Substitutions in a minibinder against a Jeotgalibaca porci metallo-hydrolase

The starting design was a helical minibinder of 90 residues, and the model could not place it reliably on its target, an MBL fold metallo-hydrolase from Jeotgalibaca porci (possibly a single domain of that protein). All structures and binding effects described here were computed, and none was measured.

Target sequence: PFRISFLKTLHPVPCYALEIIEITTGKKLVFTADSGYLADFVSFSKDADVLLADTNFFQGQEGHKVHMTSYEVGNIAKEAKVQKLILTHLPPSGEWEKLLEEAKEAAGDVVVQLAEKDLQIII

Starting binder sequence: SRASRFLDSLKEVMKSLVRSYEKNGKNDAEAEEIVYAAIRSLYQLLKAIRLFLSSKEEVDELLEMMEEYTEEYGEKNGYGDPIPAELYDR

The two are predicted to dock like this:
């Protein structure tokens, strides 16, 4: 069985981030959904095994009210001490290697991956 | 299987949200908004992880139910399509 909890995000339409915990193992996945930065993401994501985070912007556009930057999601991952950060909702312009490098710099020792074809998510 | 247990749990959560909407949401705009947004987020997550799930038919049925529900609510409240295909990789 799984427990699912919700956190209202910063977005122009109603949107909730998800905390999913497998009861038998205690494994935790967090999905930010569409959101700008919220400090509450740190506590919501604490010790998550996987954080899937809306990363639509490169570093430099912090405080946007619709989506987060590589710096913001990396910092959330570091402060929350997640095991793995997966970047979602990638910039349509491409340059995803740059996005990944920026997120890795902010995330410290946290493993960071793009949501790409080589990604595996174990729930 | 573990994937099957996850899908069963997701179905139960979705049924609970729908029952809550039918019971409380039609009489409370805030509760209706919470149910809509929760289902929309579950839909987005399920689409994001669909590649790693083995039961495509059951996943597709859940996606269709979630899409229909969020589209109906979105039309009533002036929101756009619940999830464009290009947002799938978020």

Each design was made from, and compared with, the template, meaning the most favorable binder up to that point.

Design 1. A37G/A38M, in the binder's second helix, improved the modelled interface greatly. The binder now took up a defined position, with M38 resting against target F6 and Y16, and G37 just grazing target P14, C15 and Y16. Methionine may have supplied a flexible nonpolar surface for the two rings while glycine allowed a close approach, but their contributions were not separated. This design became the template.

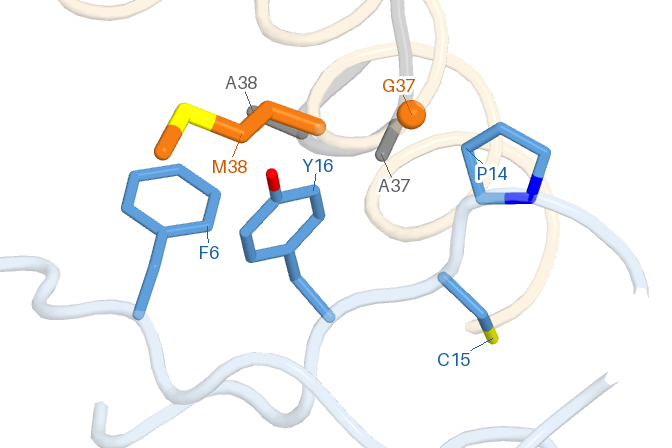
A37G/A38M beside target F6, P14, C15 and Y16, with old side chains in gray, new ones in orange and target residues in blue. Throughout, dashed lines are the polar contacts of just the one model drawn; the text goes by what most predictions agree on, which may be fewer bonds.

Design 2. S9D/R40L was predicted to be damaging. In the first helix, D9 kept the serine's contact with target F2 and its hydrogen bond to that residue's backbone. In the second, R40 had lain against target V13, whereas the shorter leucine only brushed target V13 and P14. Binder Q44 gained a hydrogen bond to the target D34 backbone, and binder L87 met target H89 and P92. Either the new acid or the lost arginine could have been responsible, and neither was kept.

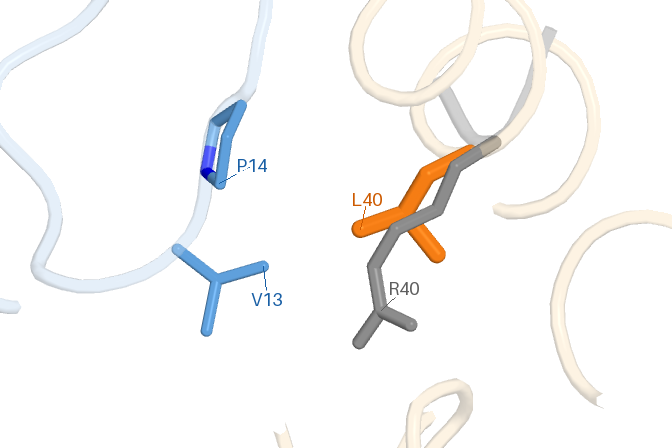
The R40L substitution with target V13 and P14.

Design 3. With I83V, the modelled interface was essentially unchanged. Neither side chain at this binder loop position made lasting contact with the target, which probably explains why losing a methyl group was tolerated. The template retained I83.

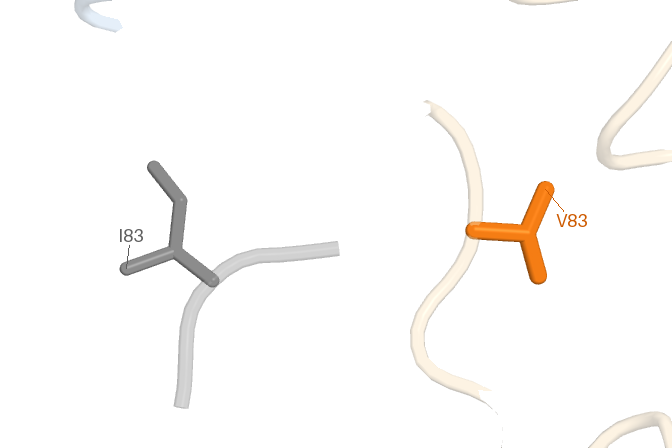
I83V, with the old binder laid onto the new pose and no target residue near enough to draw.

Design 4. R2Q/S41Y caused a severe deterioration of the modelled interface. The binder could no longer be placed reliably. In the template, binder R2 had formed a salt bridge with target E22, touched target I123 and hydrogen-bonded to its backbone. Binder S41 had sat against target Y16, also with a hydrogen bond to the backbone. The pair removed a charge at one site and added bulk at the other, so this design alone could not apportion the loss. Both were dropped.

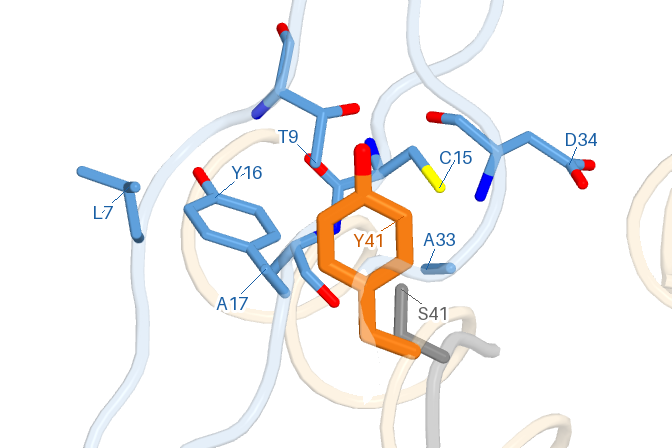
S41Y, with the variant laid onto the earlier design's pose, among target residues including C15, Y16, A33 and D34.

Design 5. The prediction for R5F/Y88W was unfavorable. Binder R5, in the first helix, had been in light contact with target F2 and E22, and phenylalanine kept only the touch on F2. In a binder loop, Y88 had grazed target V66, while tryptophan found no consistent partner. Binder I34 settled against target Y16. Such small changes did not clearly explain the result, and the template stayed as it was.

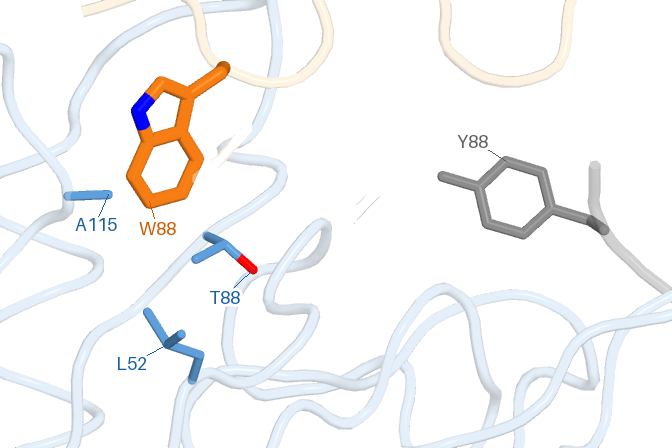
Y88W near target L52, T88 and A115, with the old binder laid onto the new pose.

Design 6. F52V, late in the second helix, was predicted to be advantageous. The phenylalanine had covered target L119, Q120 and I121, and valine reached only Q120. Elsewhere, binder R2 came to lie against target E22, and binder E86 against target H89. The smaller side chain may have let the whole binder seat better, even with less local contact. V52 was carried forward in the new template.

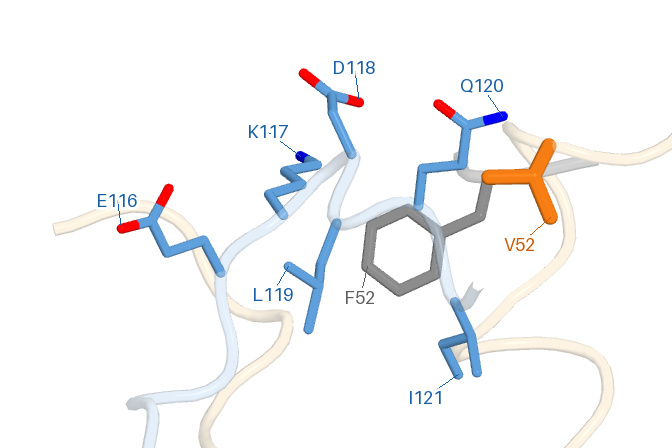
F52V beside the target stretch from E116 to I121.

Design 7. The modelled interface deteriorated with R2Y. Tyrosine lay against target F2, E22 and I123 and preserved the hydrogen bond to the I123 backbone, but it could not form the salt bridge with E22. Binder E86 also left target H89. Added aromatic contact apparently did not make up for the missing charge, and R2 stayed.

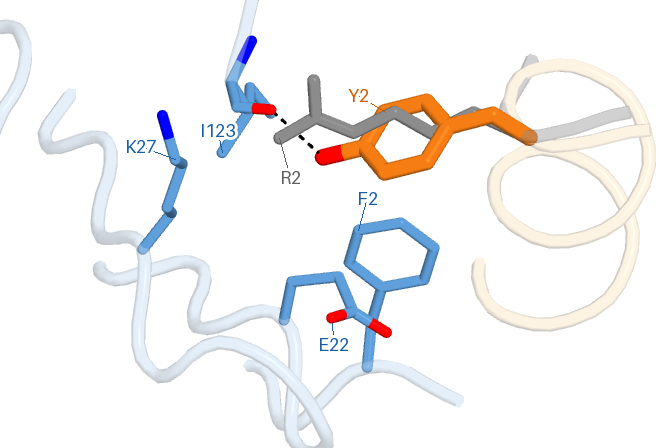
R2Y with target F2, E22, K27 and I123.

Design 8. Y36H was predicted to be highly damaging. The tyrosine, on the second helix, had rested on target P14, a ring-against-proline arrangement common in proteins. The smaller, more polar histidine held no lasting contact. Binder Y79 lost target V13, and binder R2 and S9 each lost an interaction, although binder V52 gained target L119. This suggested that Y36 helped steady the binder against the target loop, and the tyrosine was retained.

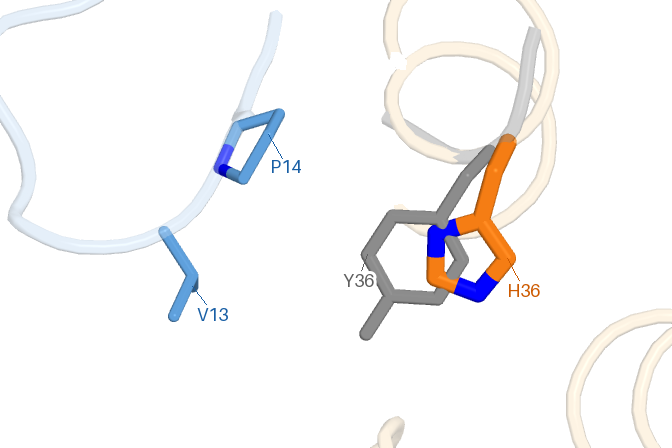
Y36H next to target V13 and P14.

Design 9. On introducing S41W, the modelled interface deteriorated sharply. The serine had fitted against target Y16 and hydrogen-bonded to its backbone, while the tryptophan variant had no dependable placement. The large ring probably could not fit between the second helix and the target, so crowding here might also have accounted for design 4. The template was unchanged.

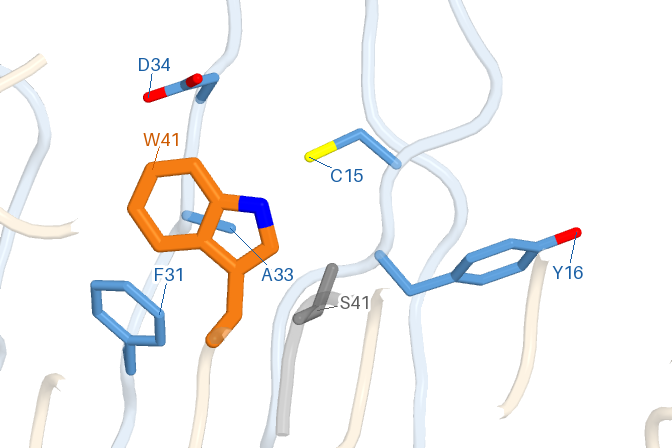
S41W among target C15, Y16, F31, A33 and D34.

Design 10. I34F brought a large predicted loss. Phenylalanine made fuller contact with target Y16 than the isoleucine had from this second-helix position. However, the first helix loosened: binder R2 no longer lay against target E22, binder S9 lost its hydrogen bond to target F2, and binder V13 left target I4. The ring may have gained its local contact by displacing the rest of the binder. It was not adopted.

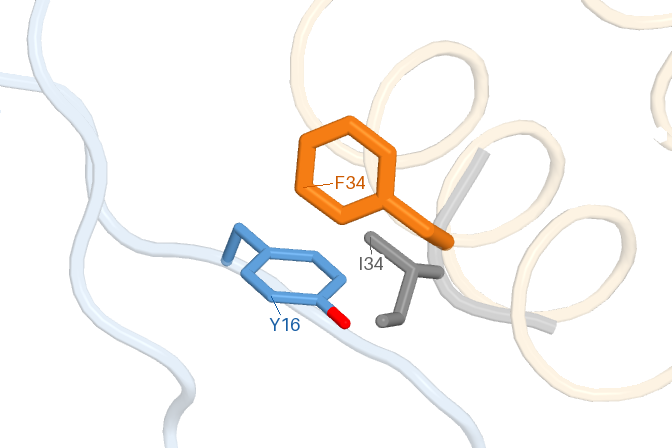
I34F beside target Y16.

Design 11. For R2V, the predicted effect was damaging. The short, neutral valine only skimmed target F2, giving up the arginine's salt bridge with target E22 and its hydrogen bond to the target I123 backbone. Binder E86 again lost target H89. As in design 7, the position seemed to need a long, positively charged side chain, and arginine remained.

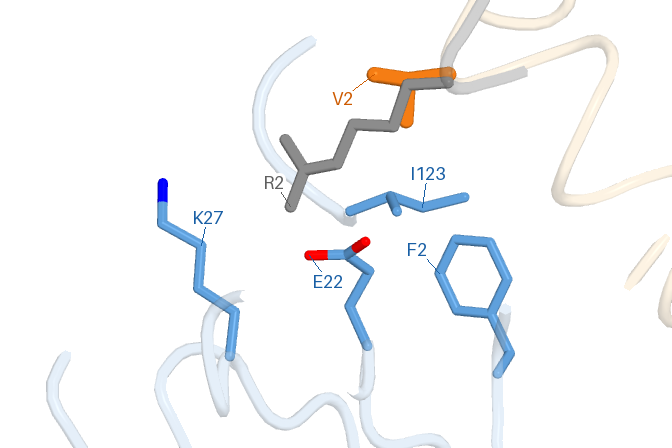
R2V with target F2, E22, K27 and I123.

Design 12. L45V made the modelled interface deteriorate. Both side chains reached from the second helix to target L18 and F31, and the only contact lost was between binder E86 and target H89, so the contacts offered little explanation. Valine is shorter and less favorable in helices than leucine, and either property might have mattered. L45 was kept.

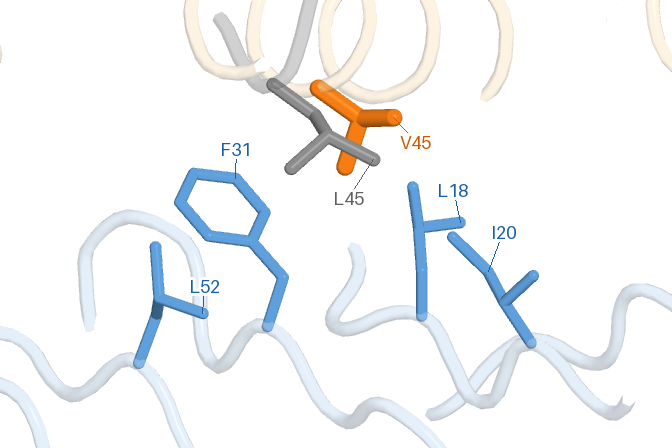
L45V facing target L18, I20, F31 and L52.

Design 13. A severe deterioration of the modelled interface followed F6V. From the first helix, the binder's phenylalanine had spanned target F2 and I20, but valine reached F2 alone. Binder R5 moved against target F2, while binder R2 and S9 each lost an interaction and binder I49 left target I121. The large ring probably anchored the helix on this hydrophobic strand surface, and it stayed in the template.

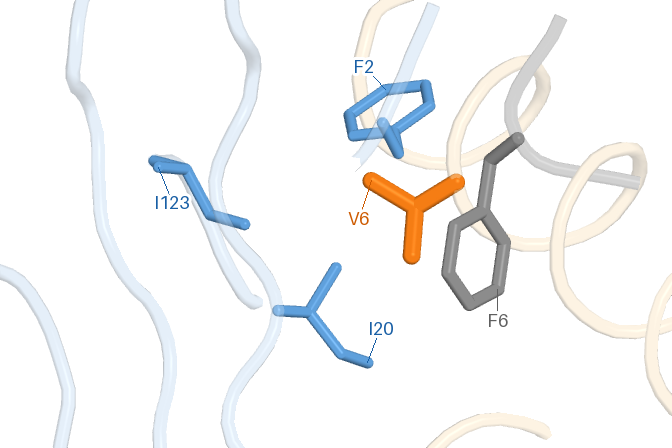
Binder substitution F6V with target F2, I20 and I123.

Design 14. S9V was predicted to be damaging. Valine still touched target F2 but had no hydroxyl for the hydrogen bond to its backbone. The binder shifted, losing contacts from its R2, L42 and V52 to target E22, F6 and Q120, respectively. The branched, nonpolar side chain may have fitted poorly so near the target backbone. Serine was retained.

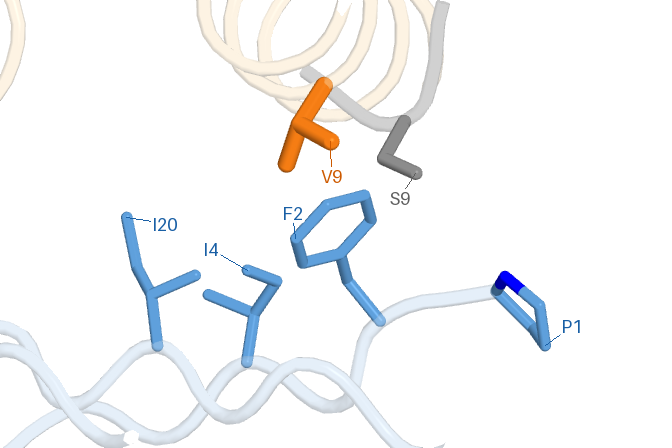
S9V near target P1, F2, I4 and I20.

Design 15. With S41H, the modelled interface deteriorated drastically. The serine's close fit and hydrogen bond at target Y16 gave way to a binder with no reliable position. Histidine can form hydrogen bonds, but like tryptophan it was probably too large for the site. It was discarded.

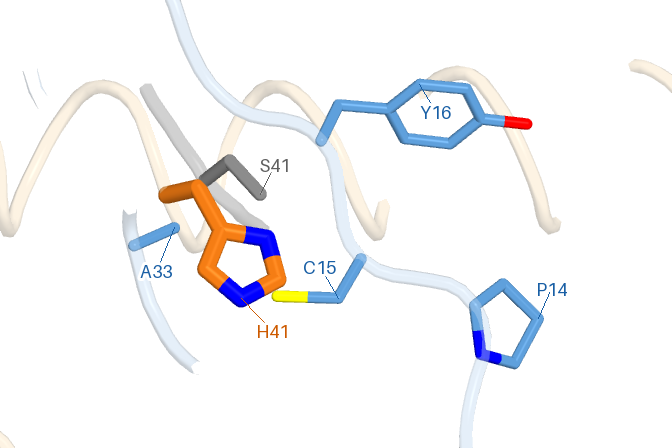
S41H among target P14, C15, Y16 and A33.

Design 16. The modelled interface improved with S41G. Glycine gave up the serine's hydrogen bond and lay lightly against target C15, Y16, L18, F31 and A33. Binder G37 now made a backbone-to-backbone hydrogen bond with target Y16, binder E33 formed a salt bridge with target K8, and binder R40 met target C15. Binder S9 lost its hydrogen bond, and binder L42 and L45 lost target F6 and L18, respectively. Removing the side chain probably let the helix sit closer, consistent with the results for all three rings here. This design became the template.

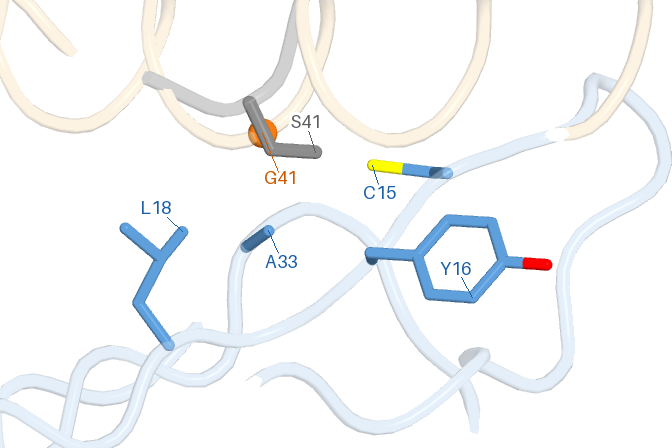
S41G with target C15, Y16, L18 and A33.

Design 17. R2F was predicted to be strongly damaging. Phenylalanine lay against target F2 and I123 but formed neither the salt bridge with target E22 nor the hydrogen bond to the I123 backbone. Those polar interactions apparently outweighed the arginine's closeness to the like-charged target K27. R2 was kept.

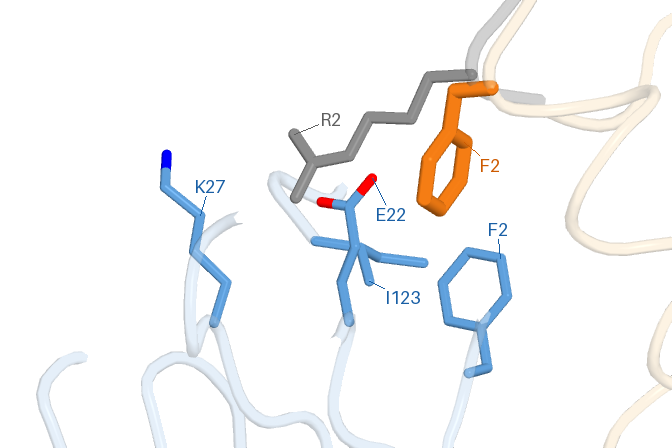
R2F with target F2, E22, K27 and I123.

Design 18. E58Y, in the third helix, led to a steep predicted deterioration. Neither side chain held contact with the target. Binder V13 lost target I4 and binder V52 gained target Q120, changes that did not explain so large an effect. An indirect influence on the binder's fold was possible. The substitution was not kept.

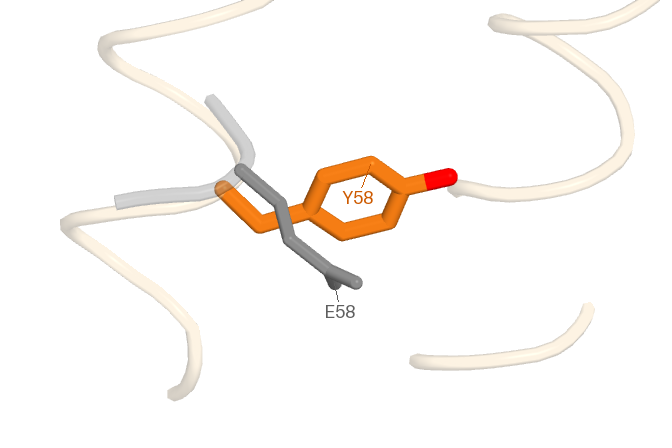
E58Y, with no target residue near enough to draw.

The best design overall was design 16, carrying A37G/A38M/S41G/F52V. Its modelled interface was greatly improved over the start and was predicted with confidence.

Final binder sequence: SRASRFLDSLKEVMKSLVRSYEKNGKNDAEAEEIVYGMIRGLYQLLKAIRLVLSSKEEVDELLEMMEEYTEEYGEKNGYGDPIPAELYDR

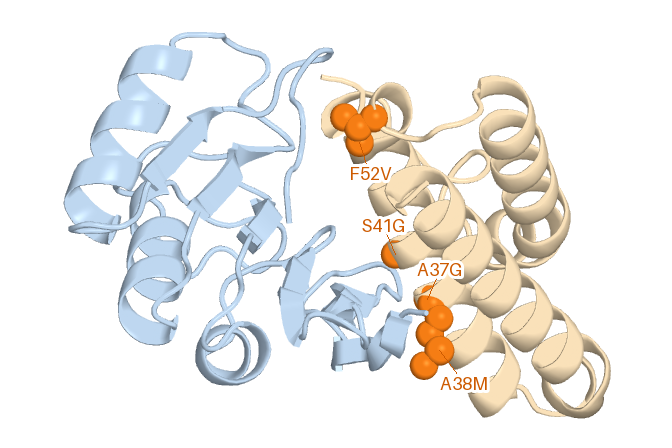
The whole final complex, with the target in pale blue, the binder in pale orange and side chains that differ from the start as orange spheres.

The predictions favored a second helix lying very close to target C15 and Y16, with glycine at binder position 41. G37 and M38, tested only together, supplied a backbone hydrogen bond to target Y16 and nonpolar cover for target F6 and Y16. Tyrosine was preferred at binder position 36, against target V13 and P14, and leucine at 45, against target F31. At binder position 52, beside target L119, valine did better than phenylalanine.

On the first helix, the predictions favored arginine at position 2 for target E22 and the I123 backbone, phenylalanine at 6 for target F2 and I20, and serine over valine at 9.

The final model also showed salt bridges from binder R5, E33 and R40 to target E22, K8 and D34, respectively, and hydrogen bonds from binder Q44 and Y88 to target D34. None of these binder residues was varied alone, so their individual importance remained uncertain.

The changes to avoid, by these predictions, were rings at binder position 41, phenylalanine at 34, tyrosine at 58, neutral replacements for R2, and smaller side chains at 6, 36 and 45. Extra local contact was an unreliable guide, and the modelled gains seemed to come mainly from letting the whole binder sit closely against the target.